# A nanobody against an Imperialibacter lipocalin-like protein

The target, a lipocalin-like domain-containing protein from Imperialibacter: MRTALFTLAAAATLFFTGCKDDDGDASSPLVGTWTLVKTDISGCTNGGNGTSTFTCDDANCLTITMKADNSYQMKTLVNGGVTNDKGTYLLMGDNLEVCRSNGTVCSNGDFALNTVTKSFTLTEIDGATGCTKVTTYKKI

The starting nanobody: QVQLVESGGGLVQPRGSLRLSCAASGFWFGIAQISWYRQAPGKEREMVSTIWLSDGSTNYSDSVKGRFTISRDNAKNTVYLHMNSLKPEDTAVYYCNAQVFMSSPWGQGTQVTVSS

Predicted complex (target, then binder):
């Protein structure tokens, strides 16, 4: 006649690792300091197509520092004169949004990263001119 | 930020000449190109001429080729539009535009009126 089986369910022991790995939050590939290398413009209504190249040196340079708090700072050096510009950015998939003037002036472009060359491109379409602008930045 | 200020507009007789200026402030390095556009009443804004700041190369719309010349002075952060052989159909507000990082700023415009 019936055998009573008592099964003791072992409580799953939750093991907390003593190390918290902070690199799990460093997922944004855009964070860092970048210098302007090249701008290609095409598709403009009635002309305006061409390429501009830029070399950063002690007299002339443009850098953009993209920060983890979604702020950015652009610094431009021209013959010893320094200017600064700042705003916010948001990267959502391949779309980069940049906002200035307390968020009242915003622009959007397509972001593409190359991790091997440590560079990115930003593609913008200017509806007012019809121009497509492809700008290349390199990490420094 | 880059700010653009146009000047030099006015009233001129047909076949006359005028020079427009587009002064850039904020920064000059990193501007890929500066273009002149114009907008006549009831019309869409149209490109007139473009200059590439890295090498000074230029382009013109067909309606102004041979009459208008775009040039620059890097020491003054200024682009010029020299307009010759002006016609009544050149009457418009003239704007300069720059292509920079995540922005395509416009000036406020300067009126050019060619009397009929």

Numbering runs sequentially along each chain, without an antibody scheme. All structures and binding outcomes here are computed, and none is measured.

The site consists of target strands and neighboring loops. The binder's CDR1 meets a largely hydrophobic surface that includes F54, L62 and M74, while CDR2 lies along the glycine-rich stretch from G48 to S52. CDR3 reaches both nonpolar residues (I64, V98, L122) and charged ones (D126, K133).

## Step 1: F to Y at position 101 and M to R at position 102

This variant is predicted to bind far less favorably than the starting design, which is kept. Binder F101 and M102 originally touch hydrophobic target residues, including I64, V98 and L122. Burying a hydroxyl or a charge there could be costly, but the variant has no reliable pose, and neither swap can be singled out.

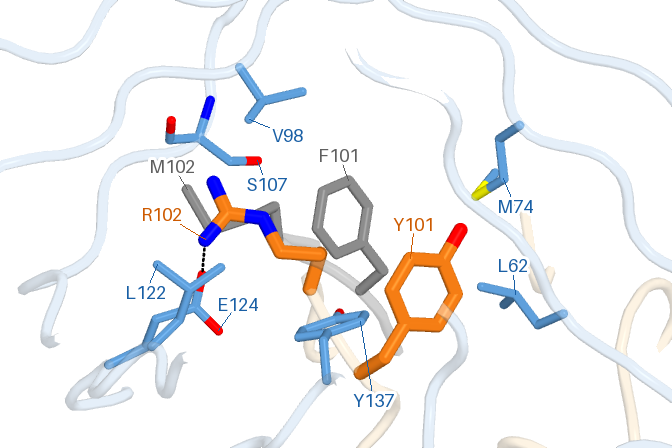
F to Y at 101 and M to R at 102 near target M74, V98 and L122, with old side chains gray, new ones orange and target residues blue. Each close-up shows one of several predicted models, with close polar atoms joined by dashes; the text goes by what most predictions agree on, which may be fewer bonds.

## Step 2: S to Y at position 104

With this swap, the modelled complex seems much more loosely bound, and the starting design stays. Binder S104 hydrogen-bonds to target D126. Tyrosine carries its hydroxyl much farther out and may not fit, though no dependable pose emerges to show this.

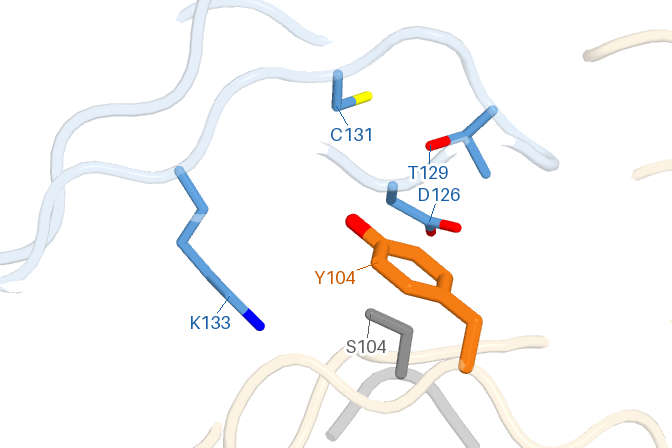
S to Y at 104, laid onto the earlier pose, with target D126 and K133.

## Step 3: W to F at position 52

Predicted affinity is gained, making this the best design so far. Both rings lie against target G48, N49 and G50, where glycines leave the backbone open to a flat side chain. The smaller ring may fit more easily, but the unchanged contacts do not explain the gain.

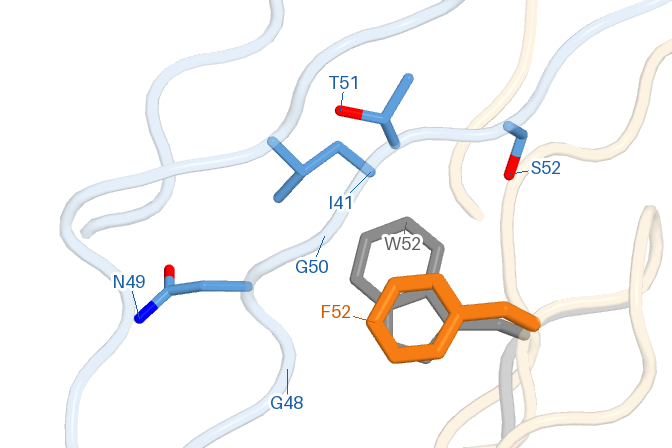
W to F at 52, with target G48, N49 and G50.

## Step 4: A to N at position 32

The variant is predicted to bind far less favorably than the best design so far and is dropped. Binder A32 touches target T39 and makes a backbone hydrogen bond to S52. Asparagine gives up both for target F54, which binder F29 no longer touches. The larger side chain probably unsettles the loop.

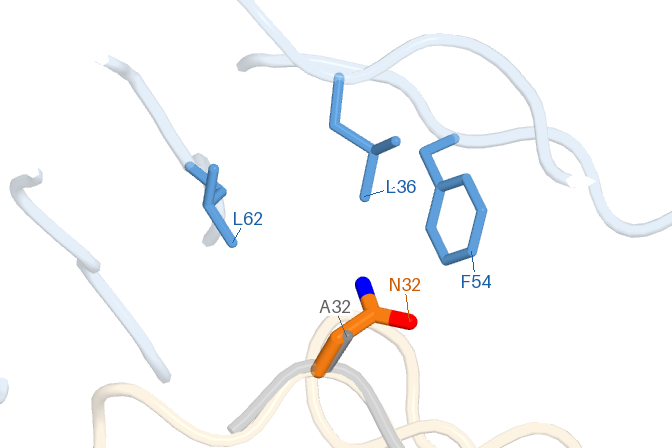
A to N at 32, the old binder laid onto the new pose, with target L36, F54 and L62.

## Step 5: F to L at position 29

The predicted complex seems much looser, so F29 stays. The binder's ring rests against target F54, N60, C61 and L62, whereas leucine reaches only V78. Hydrophobicity alone appears insufficient on a patch that may need a flat face.

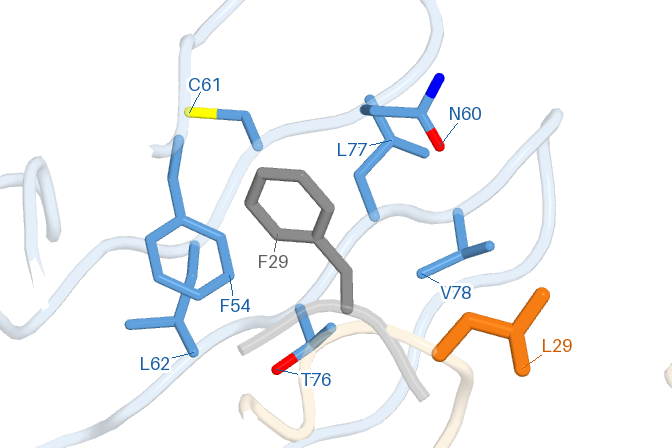
F to L at 29, with target F54, N60, C61, L62 and V78.

## Step 6: S to R at position 104

Much predicted affinity is lost, and the swap is discarded. In the current model, binder S104 only grazes target D126 and K133. Arginine could in principle pair with the aspartate, but the variant finds no convincing pose. As with tyrosine, bulk is a plausible cause.

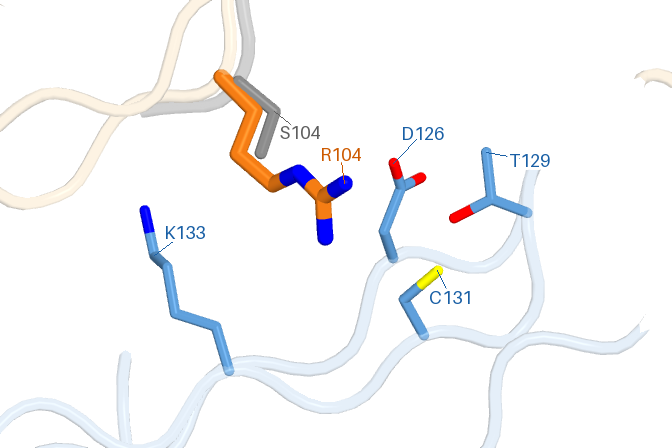
S to R at 104, with target D126 and K133.

## Step 7: F to Y at position 29

This variant is predicted to bind more favorably and becomes the best design so far. The ring keeps target F54, N60 and C61, trades L62 for V78, and adds a hydrogen bond to the T55 backbone. Tyrosine likely helps by preserving the aromatic face while offering a hydroxyl at its edge.

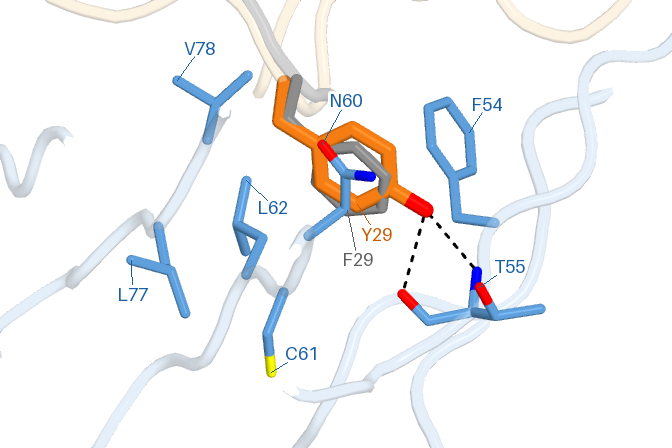
F to Y at 29, with target F54, T55, N60 and C61.

## Step 8: F to H at position 27 and M to F at position 102

With these swaps, the modelled complex seems far more loosely bound, and neither is kept. Binder H27 retains target T76 but exchanges M74 for T83. Binder F102 keeps target V98 and L122 and reaches L96, but loses N108 and E124. Either swap could be responsible.

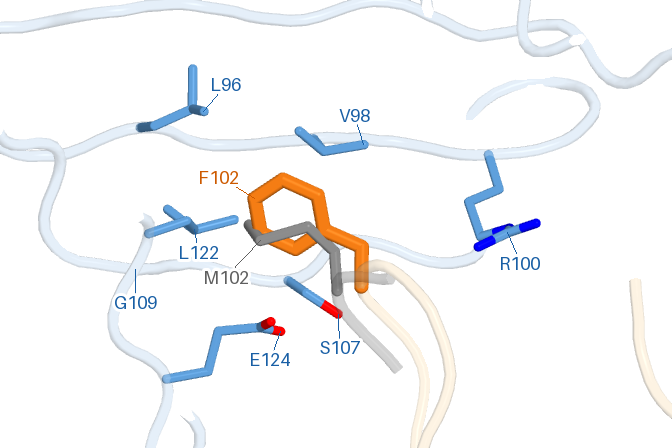
M to F at 102, with target L96, V98, L122 and E124.

## Step 9: S to T at positions 103 and 104

Computed affinity falls sharply, so both serines stay. Binder position 103 keeps its backbone hydrogen bond to target K133, but position 104 and binder Q99 both lose theirs to D126. The added methyl groups may crowd this polar network, although their effects cannot be separated.

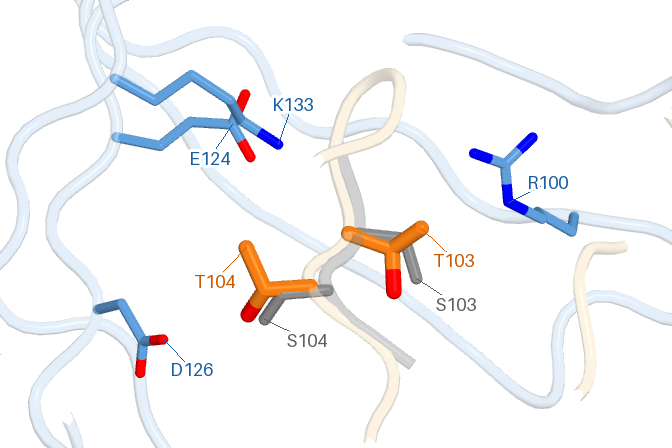
S to T at 103 and 104, with target D126 and K133.

## Step 10: M to F at position 102

The variant is expected from simulations to bind far less favorably and is set aside. Phenylalanine adds target L96 but loses contact with E124, including a backbone hydrogen bond, and binder S54 parts from target T53. Flexible methionine probably fits where a rigid ring cannot. This swap could account for step 8, leaving the effect of binder H27 unknown.

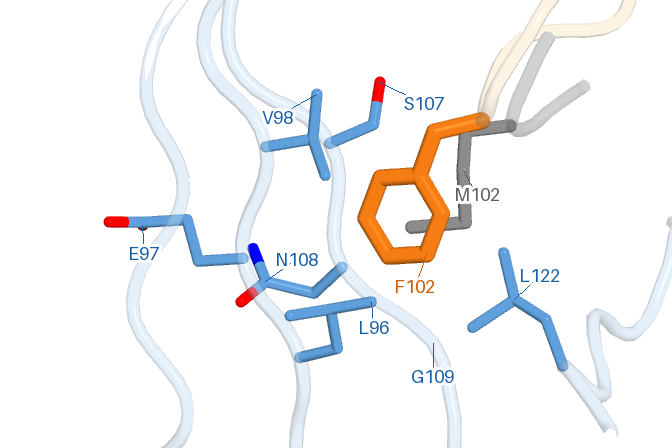
M to F at 102, with target L96, V98, S107 and L122.

## Step 11: S to T at position 54 and M to Y at position 102

The complex is predicted to be much more loosely bound, and the pair is dropped. Binder S54 normally hydrogen-bonds to the target's T53 backbone, while binder M102 nestles by target V98 and L122. Step 10 casts suspicion on the ring at 102, but without a trustworthy pose or separate tests the cause stays open.

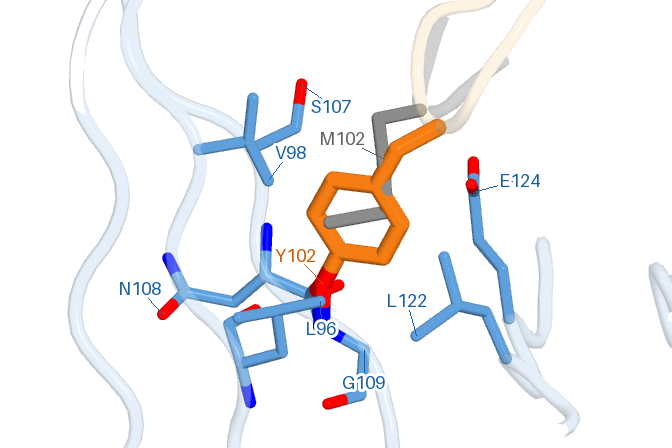
M to Y at 102, with target V98, S107 and L122.

## Step 12: A to E at position 32

Predicted affinity is lost, so alanine remains. Glutamate forms a salt bridge with target K133 and a hydrogen bond to T39. However, the pose shifts, and binder Y29 loses target F54 and its bond to T55. The new polar contacts apparently cannot repay that displacement.

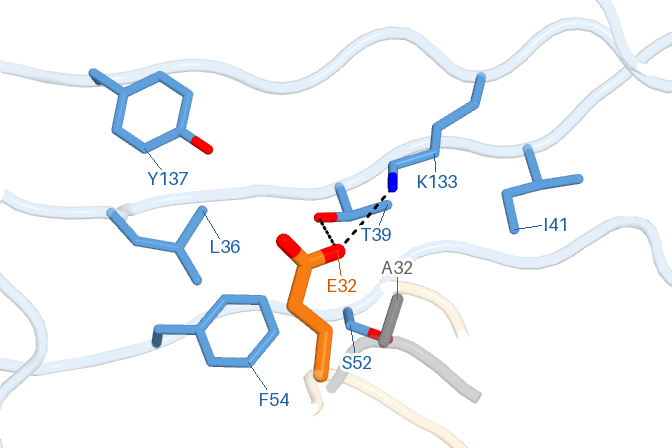
A to E at 32, with target T39, F54 and K133.

## Step 13: S to N at position 54

The variant is predicted to bind far less favorably and is not retained. Serine sits against target S52 and T53, whereas asparagine only brushes F54, T55, N60 and V78. Binder F27, Y29 and Q33 also lose contacts, suggesting that the larger side chain disturbs the wider fit.

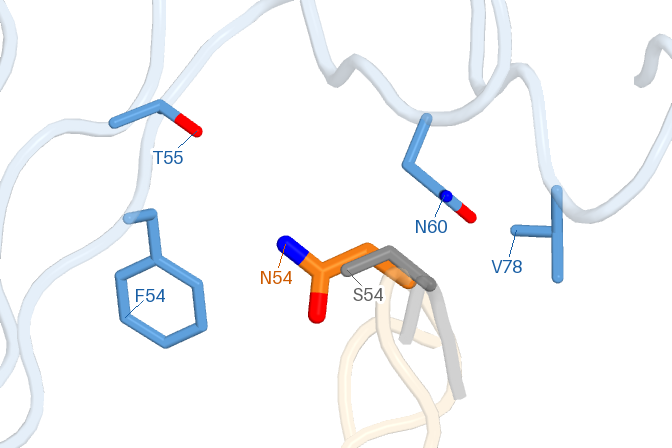
S to N at 54, the old binder laid onto the new pose, with target F54, T55, N60 and V78.

## Step 14: F to P at position 101

The modelled complex seems about as tightly bound, and the best design so far is unchanged. Proline gives up the ring's extensive contact with target I64, Y72, M74, V98, L122 and Y137. Binder M102 now reaches target I64, and binder F27 reaches L62. These additions, or a stiffer loop, may compensate.

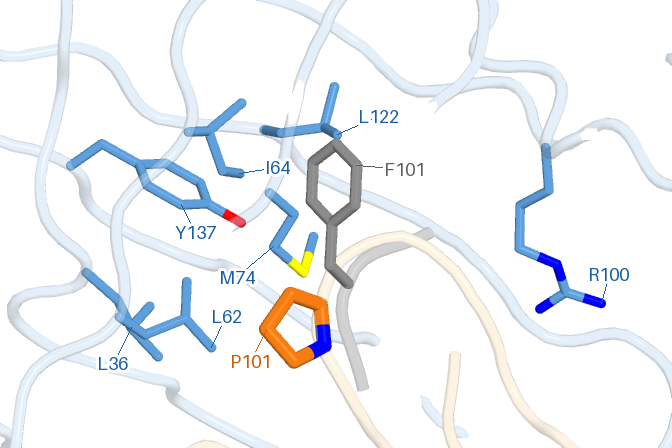
F to P at 101, with target I64, M74, L122 and Y137.

## Step 15: Q to R at position 33 and F to P at position 101

Together these swaps raise predicted affinity, and both enter the best design so far. Like glutamine, binder R33 touches target I41 and hydrogen-bonds to the G48 backbone. P101 again makes little contact, while binder S54 gains a hydrogen bond to target S52. Since proline alone is neutral, arginine or the combination probably helps, though arginine's own contacts do not reveal how.

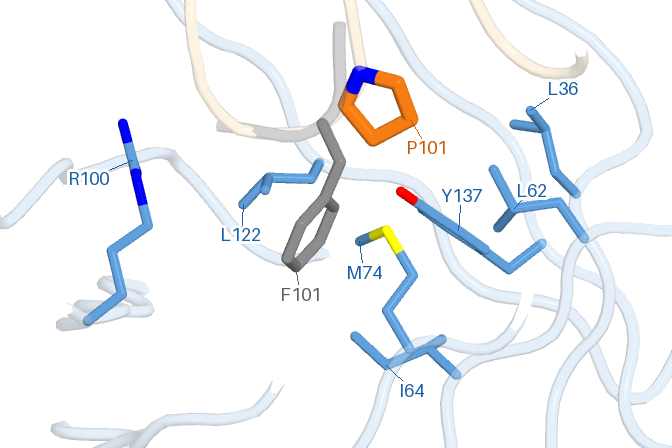
F to P at 101, with target L36, L62, M74 and Y137.

## Step 16: G to K at position 30

The variant is predicted to bind less favorably, so glycine stays. Binder G30 lies at the fringe of target L36, F54 and L62, and lysine merely skims F54. The contacts explain little, but the loop may benefit from glycine's backbone freedom.

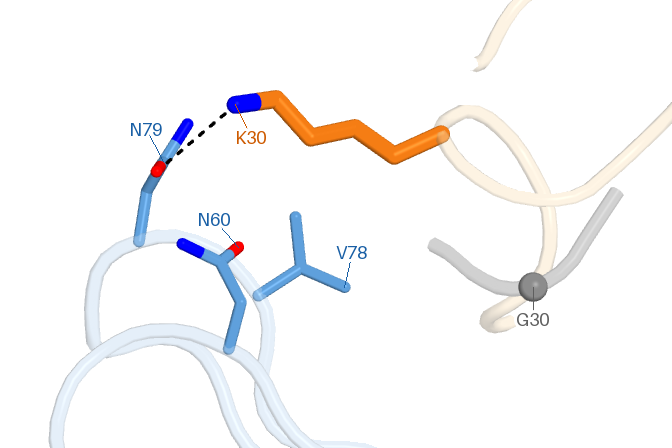
G to K at 30, the old binder laid onto the new pose, with target N60, V78 and N79.

## Step 17: Y to H at position 29

The predicted complex seems just as tightly bound, and tyrosine is retained. Histidine keeps target F54, N60, C61 and the hydrogen bond to the T55 backbone, and adds L62. Either ring appears to supply a flat face with a polar edge.

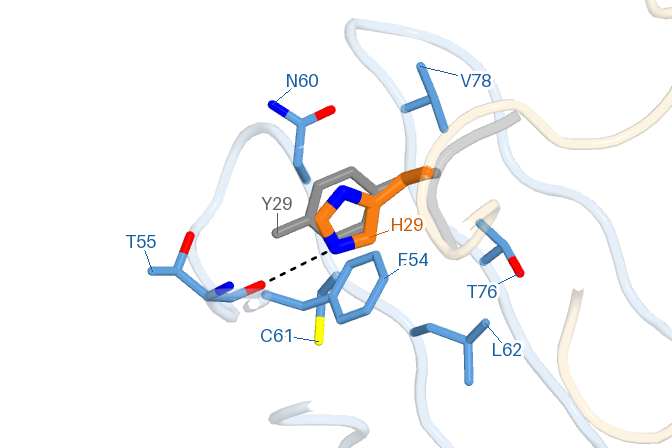
Y to H at 29, with target F54, T55, N60 and L62.

## Step 18: S to A at position 54

Predicted affinity is neither gained nor lost, and serine stays. Alanine forfeits the hydrogen bonds to target S52 and T53 and makes only faint contact. Set beside the asparagine result, this suggests that small size matters more than the hydroxyl.

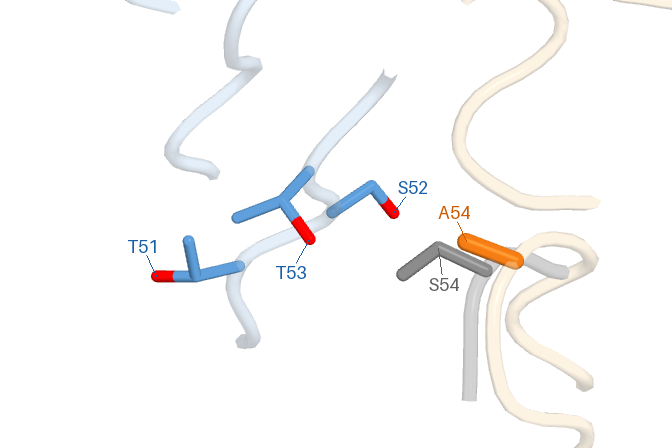
S to A at 54, with target S52 and T53.

## The resulting design

The best design overall carries Y29, R33, F52 and P101. It has a confidently modelled interface and is predicted to bind far more favorably than the start.

Its sequence: QVQLVESGGGLVQPRGSLRLSCAASGFWYGIARISWYRQAPGKEREMVSTIFLSDGSTNYSDSVKGRFTISRDNAKNTVYLHMNSLKPEDTAVYYCNAQVPMSSPWGQGTQVTVSS

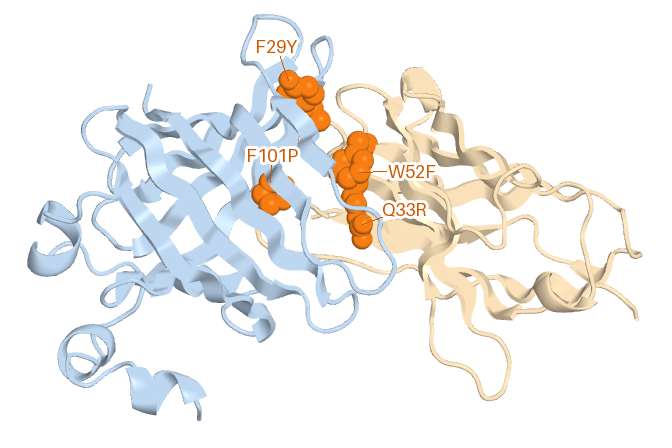
The whole final complex, target pale blue and binder pale orange, with side chains that differ from the start as orange spheres.

## What this target wants from a binder

The predictions favor aromatic rings at two binder positions. At 29, tyrosine or histidine covers target F54, N60 and C61 while bonding to the T55 backbone. At 52, phenylalanine is preferred to tryptophan against the target's G48 to G50 loop. Binder F27 adds hydrophobic contact with target L62, M74 and T76.

In CDR3, the models favor flexible methionine at 102, beside target I64, V98 and L122. Binder Q99, V100, S103 and S104 form a hydrogen-bond network with target K133 and D126. Position 101 can do without its aromatic ring, and proline there is favored when paired with arginine at 33.

Elsewhere the predictions favor small binder residues: glycine at 30, alanine at 32, serine or alanine at 54, and serine at 104. They argue against added bulk at those positions, leucine at 29, a ring at 102, and new polar contacts that come at the cost of the existing fit.